Student: What surface does this nanobody cover on its target, glucosidase 2 subunit beta from Passeriformes?

The target is: MDFGPEGEFSYLYNQCWELGTSEYLYRLCPFQRVTQRPKNGGAETNLGLWGSWAGPEGDKFGAQKYEGGTGCWQGPNRATTVRLRCGRDTAVTAASEPSRCEYLLELETPAACREPDTPGHEEHDEL

The starting binder is: EVQLVESGGGVVQPGGSLRLSCVASRIISDSNIMAWYRQTPGNQRDWLATIFPGGPTSYADSVKGRFTVSRDNAKNTVYLQMNSLRPEDTALYYCRDRLYGYWGQGTLVTVSS

Tutor: It covers several loops, some acidic, and two helical patches. The target's Glu6 meets the binder's Tyr37, Trp47 and Arg98, while its Tyr11 meets the binder's Phe52 and Pro53. The footprint also includes target Glu8, Arg88, Pro110, Ala111, Cys113 and Glu115. Numbering is sequential along each chain and follows no antibody scheme. Every structure and binding change here is a computational prediction, not an observation.

Student: What does the first step, Arg96→Asp with Tyr102→Trp in the binder's CDR3, do?

Tutor: It is predicted to impair binding. Arg96 lies against target Glu115, while Tyr102 has no steady partner. Aspartate might repel that glutamate, but the variant cannot be placed reliably. The start remains the running best.

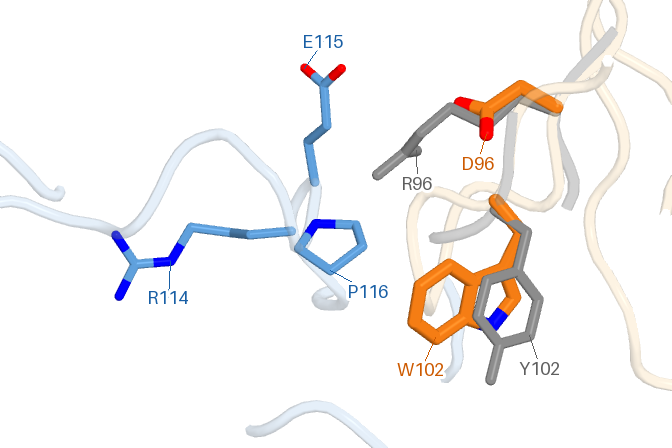
Arg96→Asp and Tyr102→Trp overlaid on the earlier pose near target Glu115, with old side chains gray, new ones orange and target residues blue. These views use one predicted model apiece and draw its polar contacts as dashes; the discussion ignores those that don't recur across predictions.

Student: And Phe52→Tyr in CDR2, with Arg96→Asn?

Tutor: Predicted affinity decreases. Phe52 touches target Glu8 and Tyr11, so both mutations alter contacting residues. With the new pose uncertain, neither can be singled out.

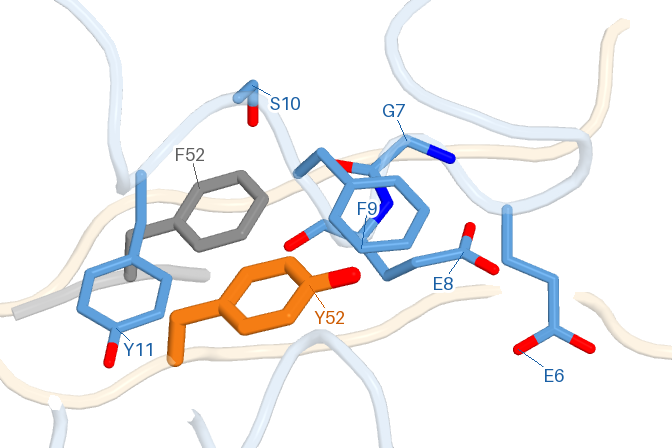
Phe52→Tyr beside target Glu8, Ser10 and Tyr11.

Student: What about Ile33→Val in CDR1, with Phe52→Trp?

Tutor: The pair is expected to hurt. Ile33 rests on target Pro110 and Ala111. Valine may cover them less well, or tryptophan may crowd target Tyr11, but there is no dependable pose to check.

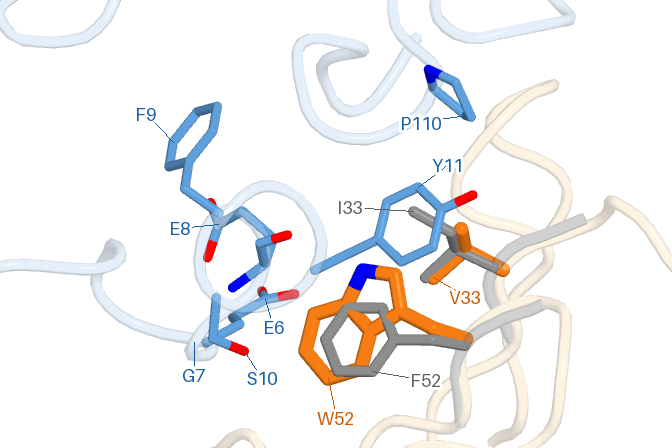
Ile33→Val and Phe52→Trp overlaid on the earlier pose near target Glu8, Tyr11 and Pro110.

Student: How does Phe52→His fare with Leu99→Tyr in CDR3?

Tutor: Predicted affinity rises sharply, making this the running best. His52 keeps the contacts with target Glu8 and Tyr11 and adds hydrogen bonds to Ser10 and the Gly7 backbone. Where Leu99 reaches only target Arg88, Tyr99 spreads over Cys86, Gly87, Arg88 and Cys113. Binder Arg98 also settles against target Pro110 and Ala111. Either mutation could supply the gain.

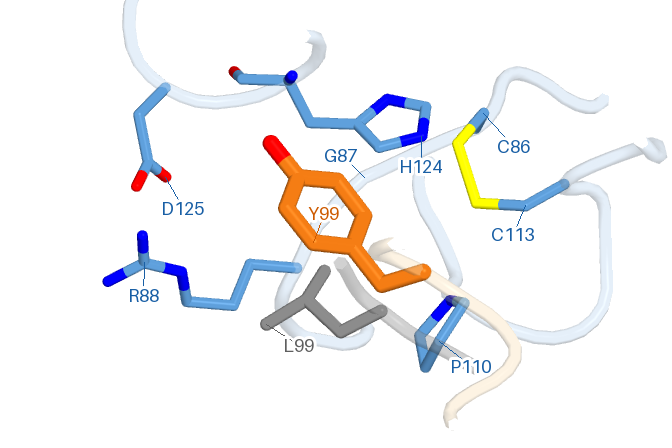
Leu99→Tyr beside target Cys86, Gly87, Arg88 and Cys113.

Student: From there, what does Arg98→His in CDR3 do?

Tutor: It is strongly disfavored by the calculation. Arg98 forms salt bridges with target Glu6 and Glu8 and hydrogen bonds to the Ala111 and Cys113 backbone. Histidine, shorter and mostly neutral, probably cannot span that network, and no clear pose emerges.

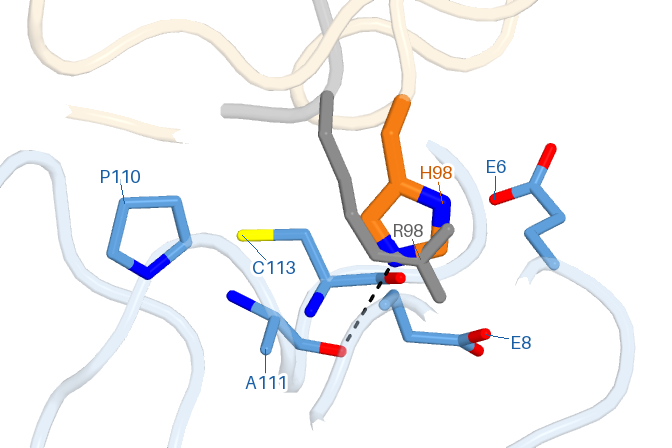
Arg98→His among target Glu6, Glu8, Ala111 and Cys113.

Student: And His52→Leu with Gly54→Arg, both in CDR2?

Tutor: This step is predicted to improve binding and becomes the running best. Leu52 gives up histidine's hydrogen bonds but still touches target Glu8 and Tyr11. Position 54 has no stable contact before or after, so the contacts do not explain the gain.

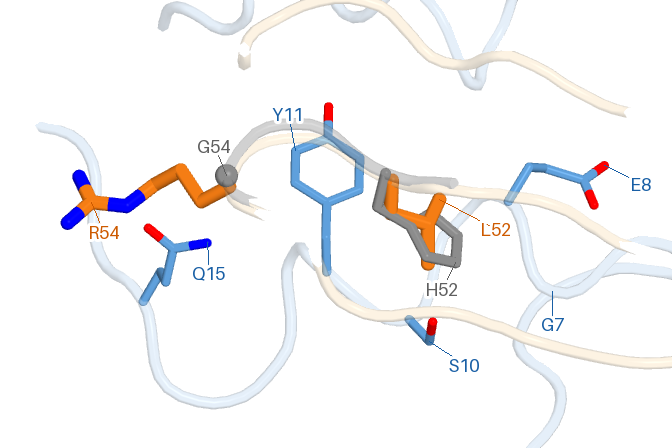
His52→Leu and Gly54→Arg with target Glu8, Tyr11 and Gln15.

Student: What happens with Arg96→Trp alone?

Tutor: Predicted affinity falls steeply. Tryptophan touches target Arg114 and Pro116 as well as Glu115, but it removes a positive charge beside that glutamate. Target Glu6 also loses its packing with binder Tyr37 and trades a backbone hydrogen bond from binder Thr50 to Ser58. Lost charge or this rearrangement may outweigh the wider contact.

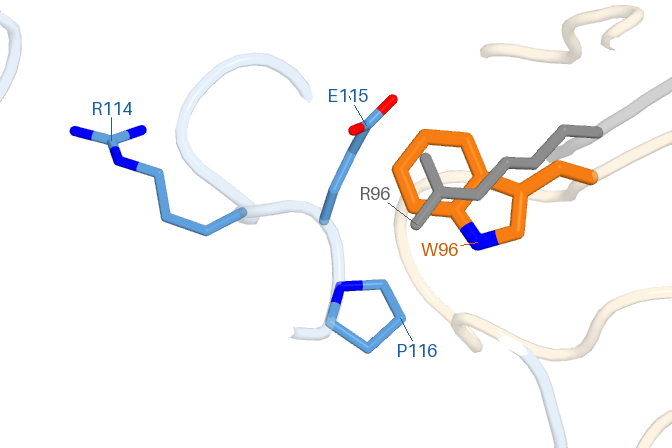
Arg96→Trp beside target Arg114, Glu115 and Pro116.

Student: And Ser31→Asn in CDR1?

Tutor: Predicted affinity is about unchanged, so the running best keeps serine. The pose shifts, but both polar residues hydrogen-bond to target Asp89.

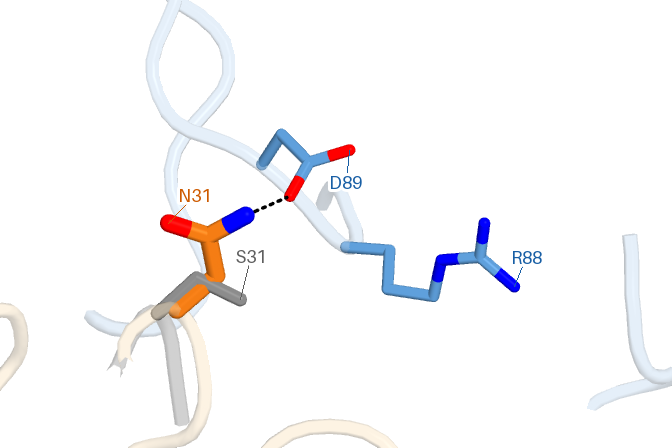
Ser31→Asn beside target Arg88 and Asp89.

Student: What about Ser31→Pro with Leu52→Phe?

Tutor: Together they are expected to hurt greatly. Proline, which cannot donate a hydrogen bond, loses the one to target Asp89 and only grazes that residue and Arg88. Phe52 meets the same partners as leucine. The lost bond is a plausible cause, though it is not isolated.

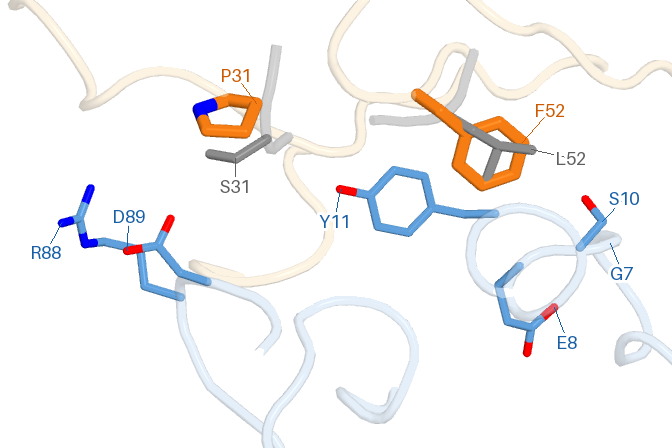
Ser31→Pro and Leu52→Phe with target Glu8, Tyr11, Arg88 and Asp89.

Student: How does Gly55→Asp in CDR2 fare?

Tutor: The calculation is essentially indifferent. Neither residue holds a contact with the target, and glycine stays.

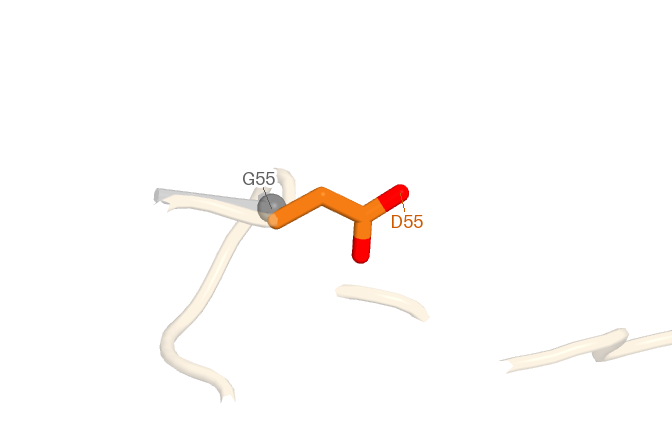
Gly55→Asp, with no target residue near enough to draw.

Student: What does Tyr99→Gln do?

Tutor: It is predicted to impair binding severely. No trustworthy pose results, but flexible glutamine probably cannot replace a flat ring lying across target Cys86, Gly87, Arg88 and Cys113.

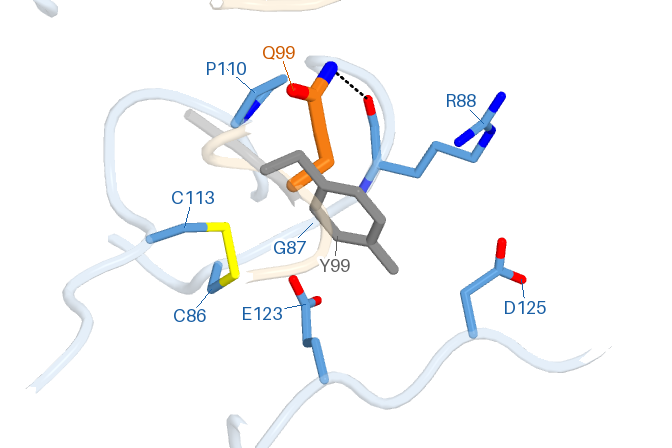
Tyr99→Gln near target Cys86, Gly87, Arg88 and Cys113.

Student: And Tyr99→Thr?

Tutor: Predicted affinity decreases greatly, and the placement is uncertain. Threonine retains a hydroxyl but likely lacks the reach to cover tyrosine's patch.

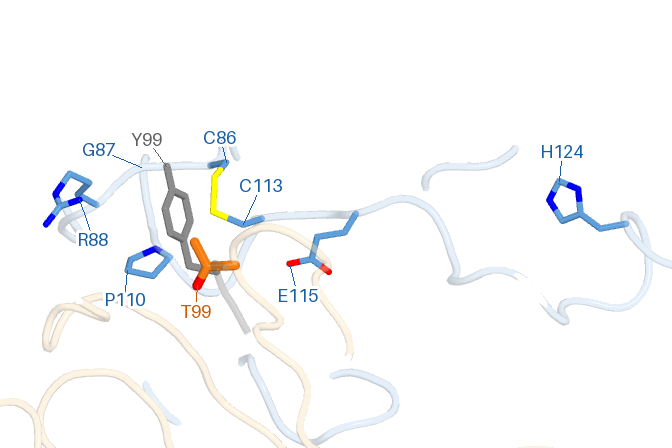
Tyr99→Thr near target Cys86, Arg88 and Cys113.

Student: What about Tyr99→Arg with its neighbor Tyr100→Asn?

Tutor: The calculation heavily disfavors the pair and leaves its pose unresolved. Tyr100 only brushes target Arg88, so losing the broader Tyr99 contact seems the likelier cause, although both may matter.

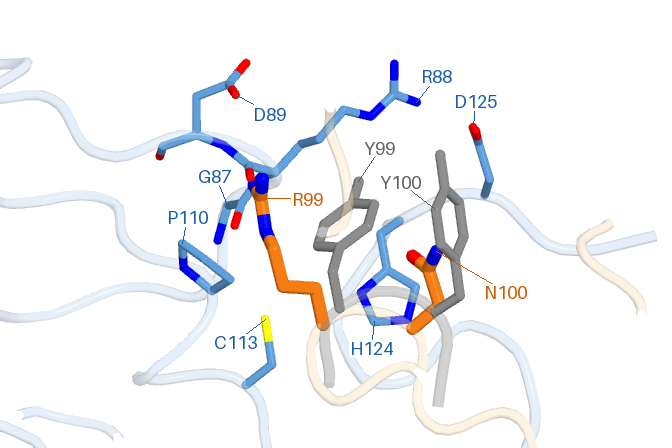
Tyr99→Arg and Tyr100→Asn overlaid on the earlier pose near target Gly87, Arg88 and Asp89.

Student: And Leu52→Lys with Tyr99→Asp?

Tutor: Predicted affinity falls a long way. Charges replace the leucine against target Tyr11 and the ring against target Cys86 and Cys113. Burying them may be costly, though their new contacts cannot be assigned.

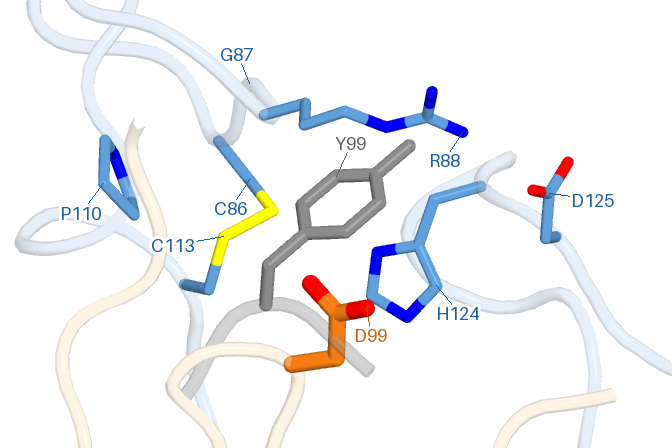
Tyr99→Asp overlaid on the earlier pose near target Cys86, Arg88 and Cys113.

Student: What does Pro56→Ile in CDR2 do?

Tutor: It is expected to help and joins the running best. Proline has no lasting contact, whereas isoleucine leans on target Tyr11. Binder Ile33 now touches that tyrosine too, and binder Arg54 hydrogen-bonds to its backbone and meets target Gln15. Enclosing the aromatic ring with aliphatic side chains plausibly explains the gain.

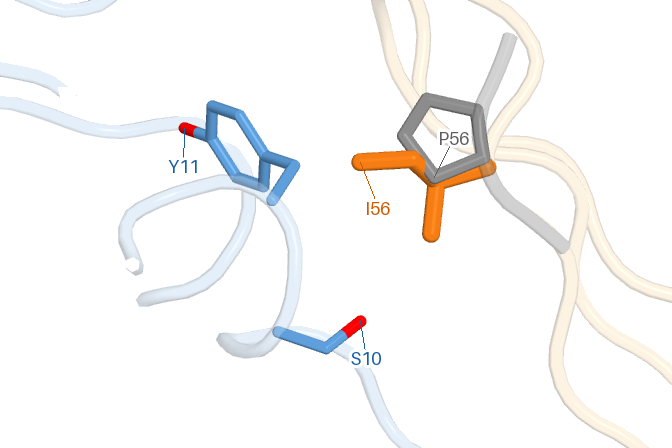
Pro56→Ile beside target Ser10 and Tyr11.

Student: How about Ile33→His with Arg96→Tyr?

Tutor: This step is strongly disfavored by the calculation. His33 keeps isoleucine's partners and adds a hydrogen bond to target Tyr11. Tyr96 leaves target Glu115 for Pro116, which binder Tyr37 and Trp103 now also touch. The backbone bond to target Glu6 again passes from binder Thr50 to Ser58. The resemblance to Arg96→Trp points toward position 96 without clearing His33.

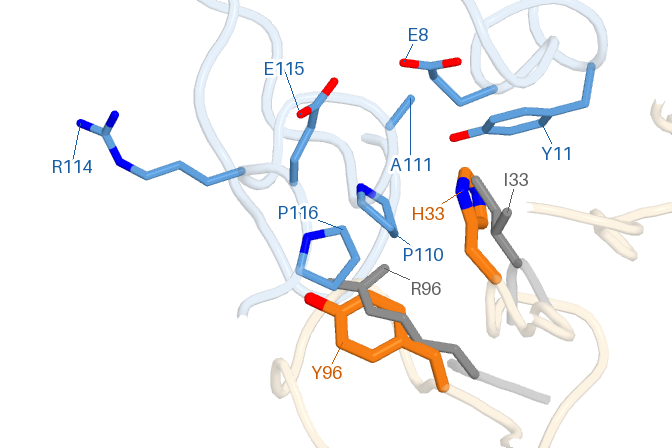
Ile33→His and Arg96→Tyr with target Tyr11, Pro110, Glu115 and Pro116.

Student: And Arg98→Asn with Tyr99→Leu?

Tutor: They are predicted to impair binding greatly, with no credible pose. Asparagine cannot form arginine's salt bridges to target Glu6 and Glu8, and leucine probably covers less than tyrosine, as in the starting design.

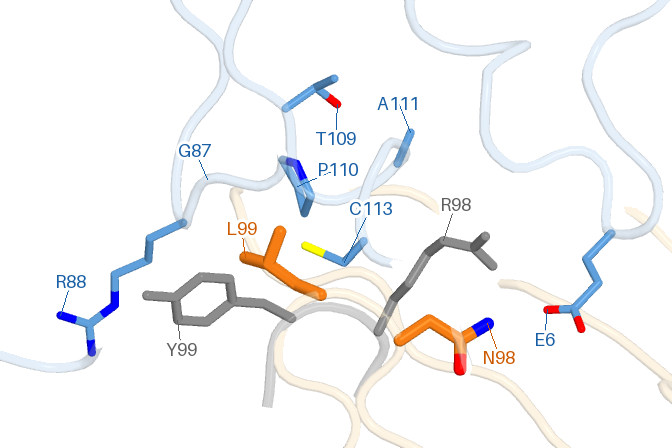
Arg98→Asn and Tyr99→Leu overlaid on the earlier pose near target Glu6, Arg88 and Cys113.

Student: What about Pro53→Gly in CDR2, with Tyr99→Val?

Tutor: Predicted affinity decreases sharply. Glycine removes a ring that touches target Tyr11 and may loosen the loop, while valine is probably too short for the Tyr99 patch. The new geometry is too uncertain to divide the blame.

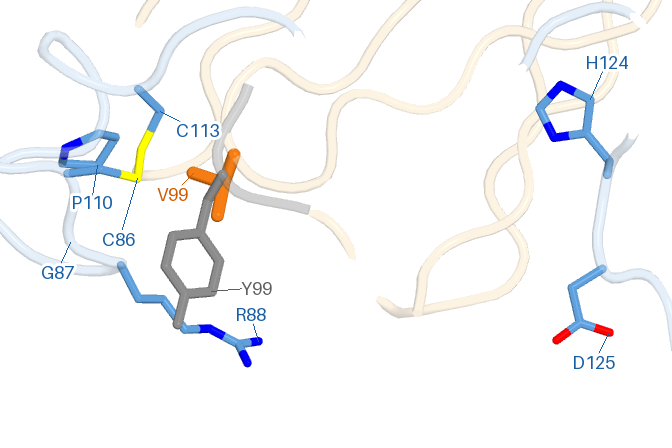
Tyr99→Val near target Cys86, Gly87, Arg88 and Cys113.

Student: Which design is best overall?

Tutor: The one carrying Phe52→Leu, Gly54→Arg, Pro56→Ile and Leu99→Tyr. Its predicted affinity is far above the start's, and its interface is modelled with confidence.

Its sequence is: EVQLVESGGGVVQPGGSLRLSCVASRIISDSNIMAWYRQTPGNQRDWLATILPRGITSYADSVKGRFTVSRDNAKNTVYLQMNSLRPEDTALYYCRDRYYGYWGQGTLVTVSS

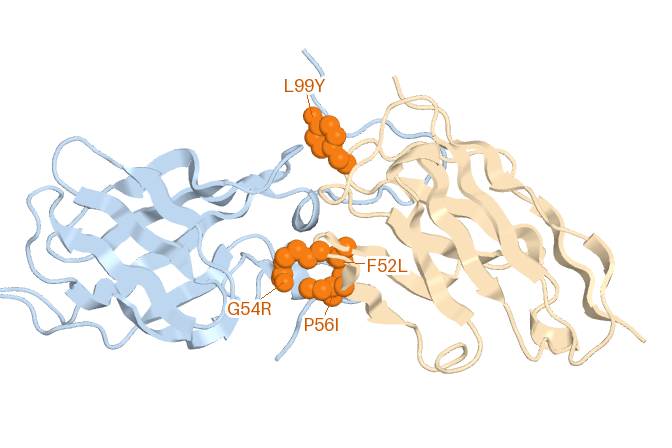
The whole final complex, with the target pale blue, the binder pale orange and side chains that differ from the start as orange spheres.

Student: So what does this target want from a binder?

Tutor: The predictions favor three CDR3 residues, each supported by single mutations: Arg98 bridging target Glu6 and Glu8, Arg96 beside target Glu115, and the Tyr99 ring across target Cys86 to Arg88 and Cys113.

Around target Tyr11, they favor the binder's nonpolar Ile33, Leu52, Pro53 and Ile56, with Arg54 reaching the backbone, though only Ile56 is tested alone. In the framework, Tyr37 and Trp47 hold target Glu6 and Trp103 holds target Glu115, but none of the three is varied. Binder position 31 accepts serine or asparagine as a partner for target Asp89.

The predictions argue against replacing either CDR3 arginine, even with a ring that touches more of the target, and against trading Tyr99 for a smaller or charged side chain.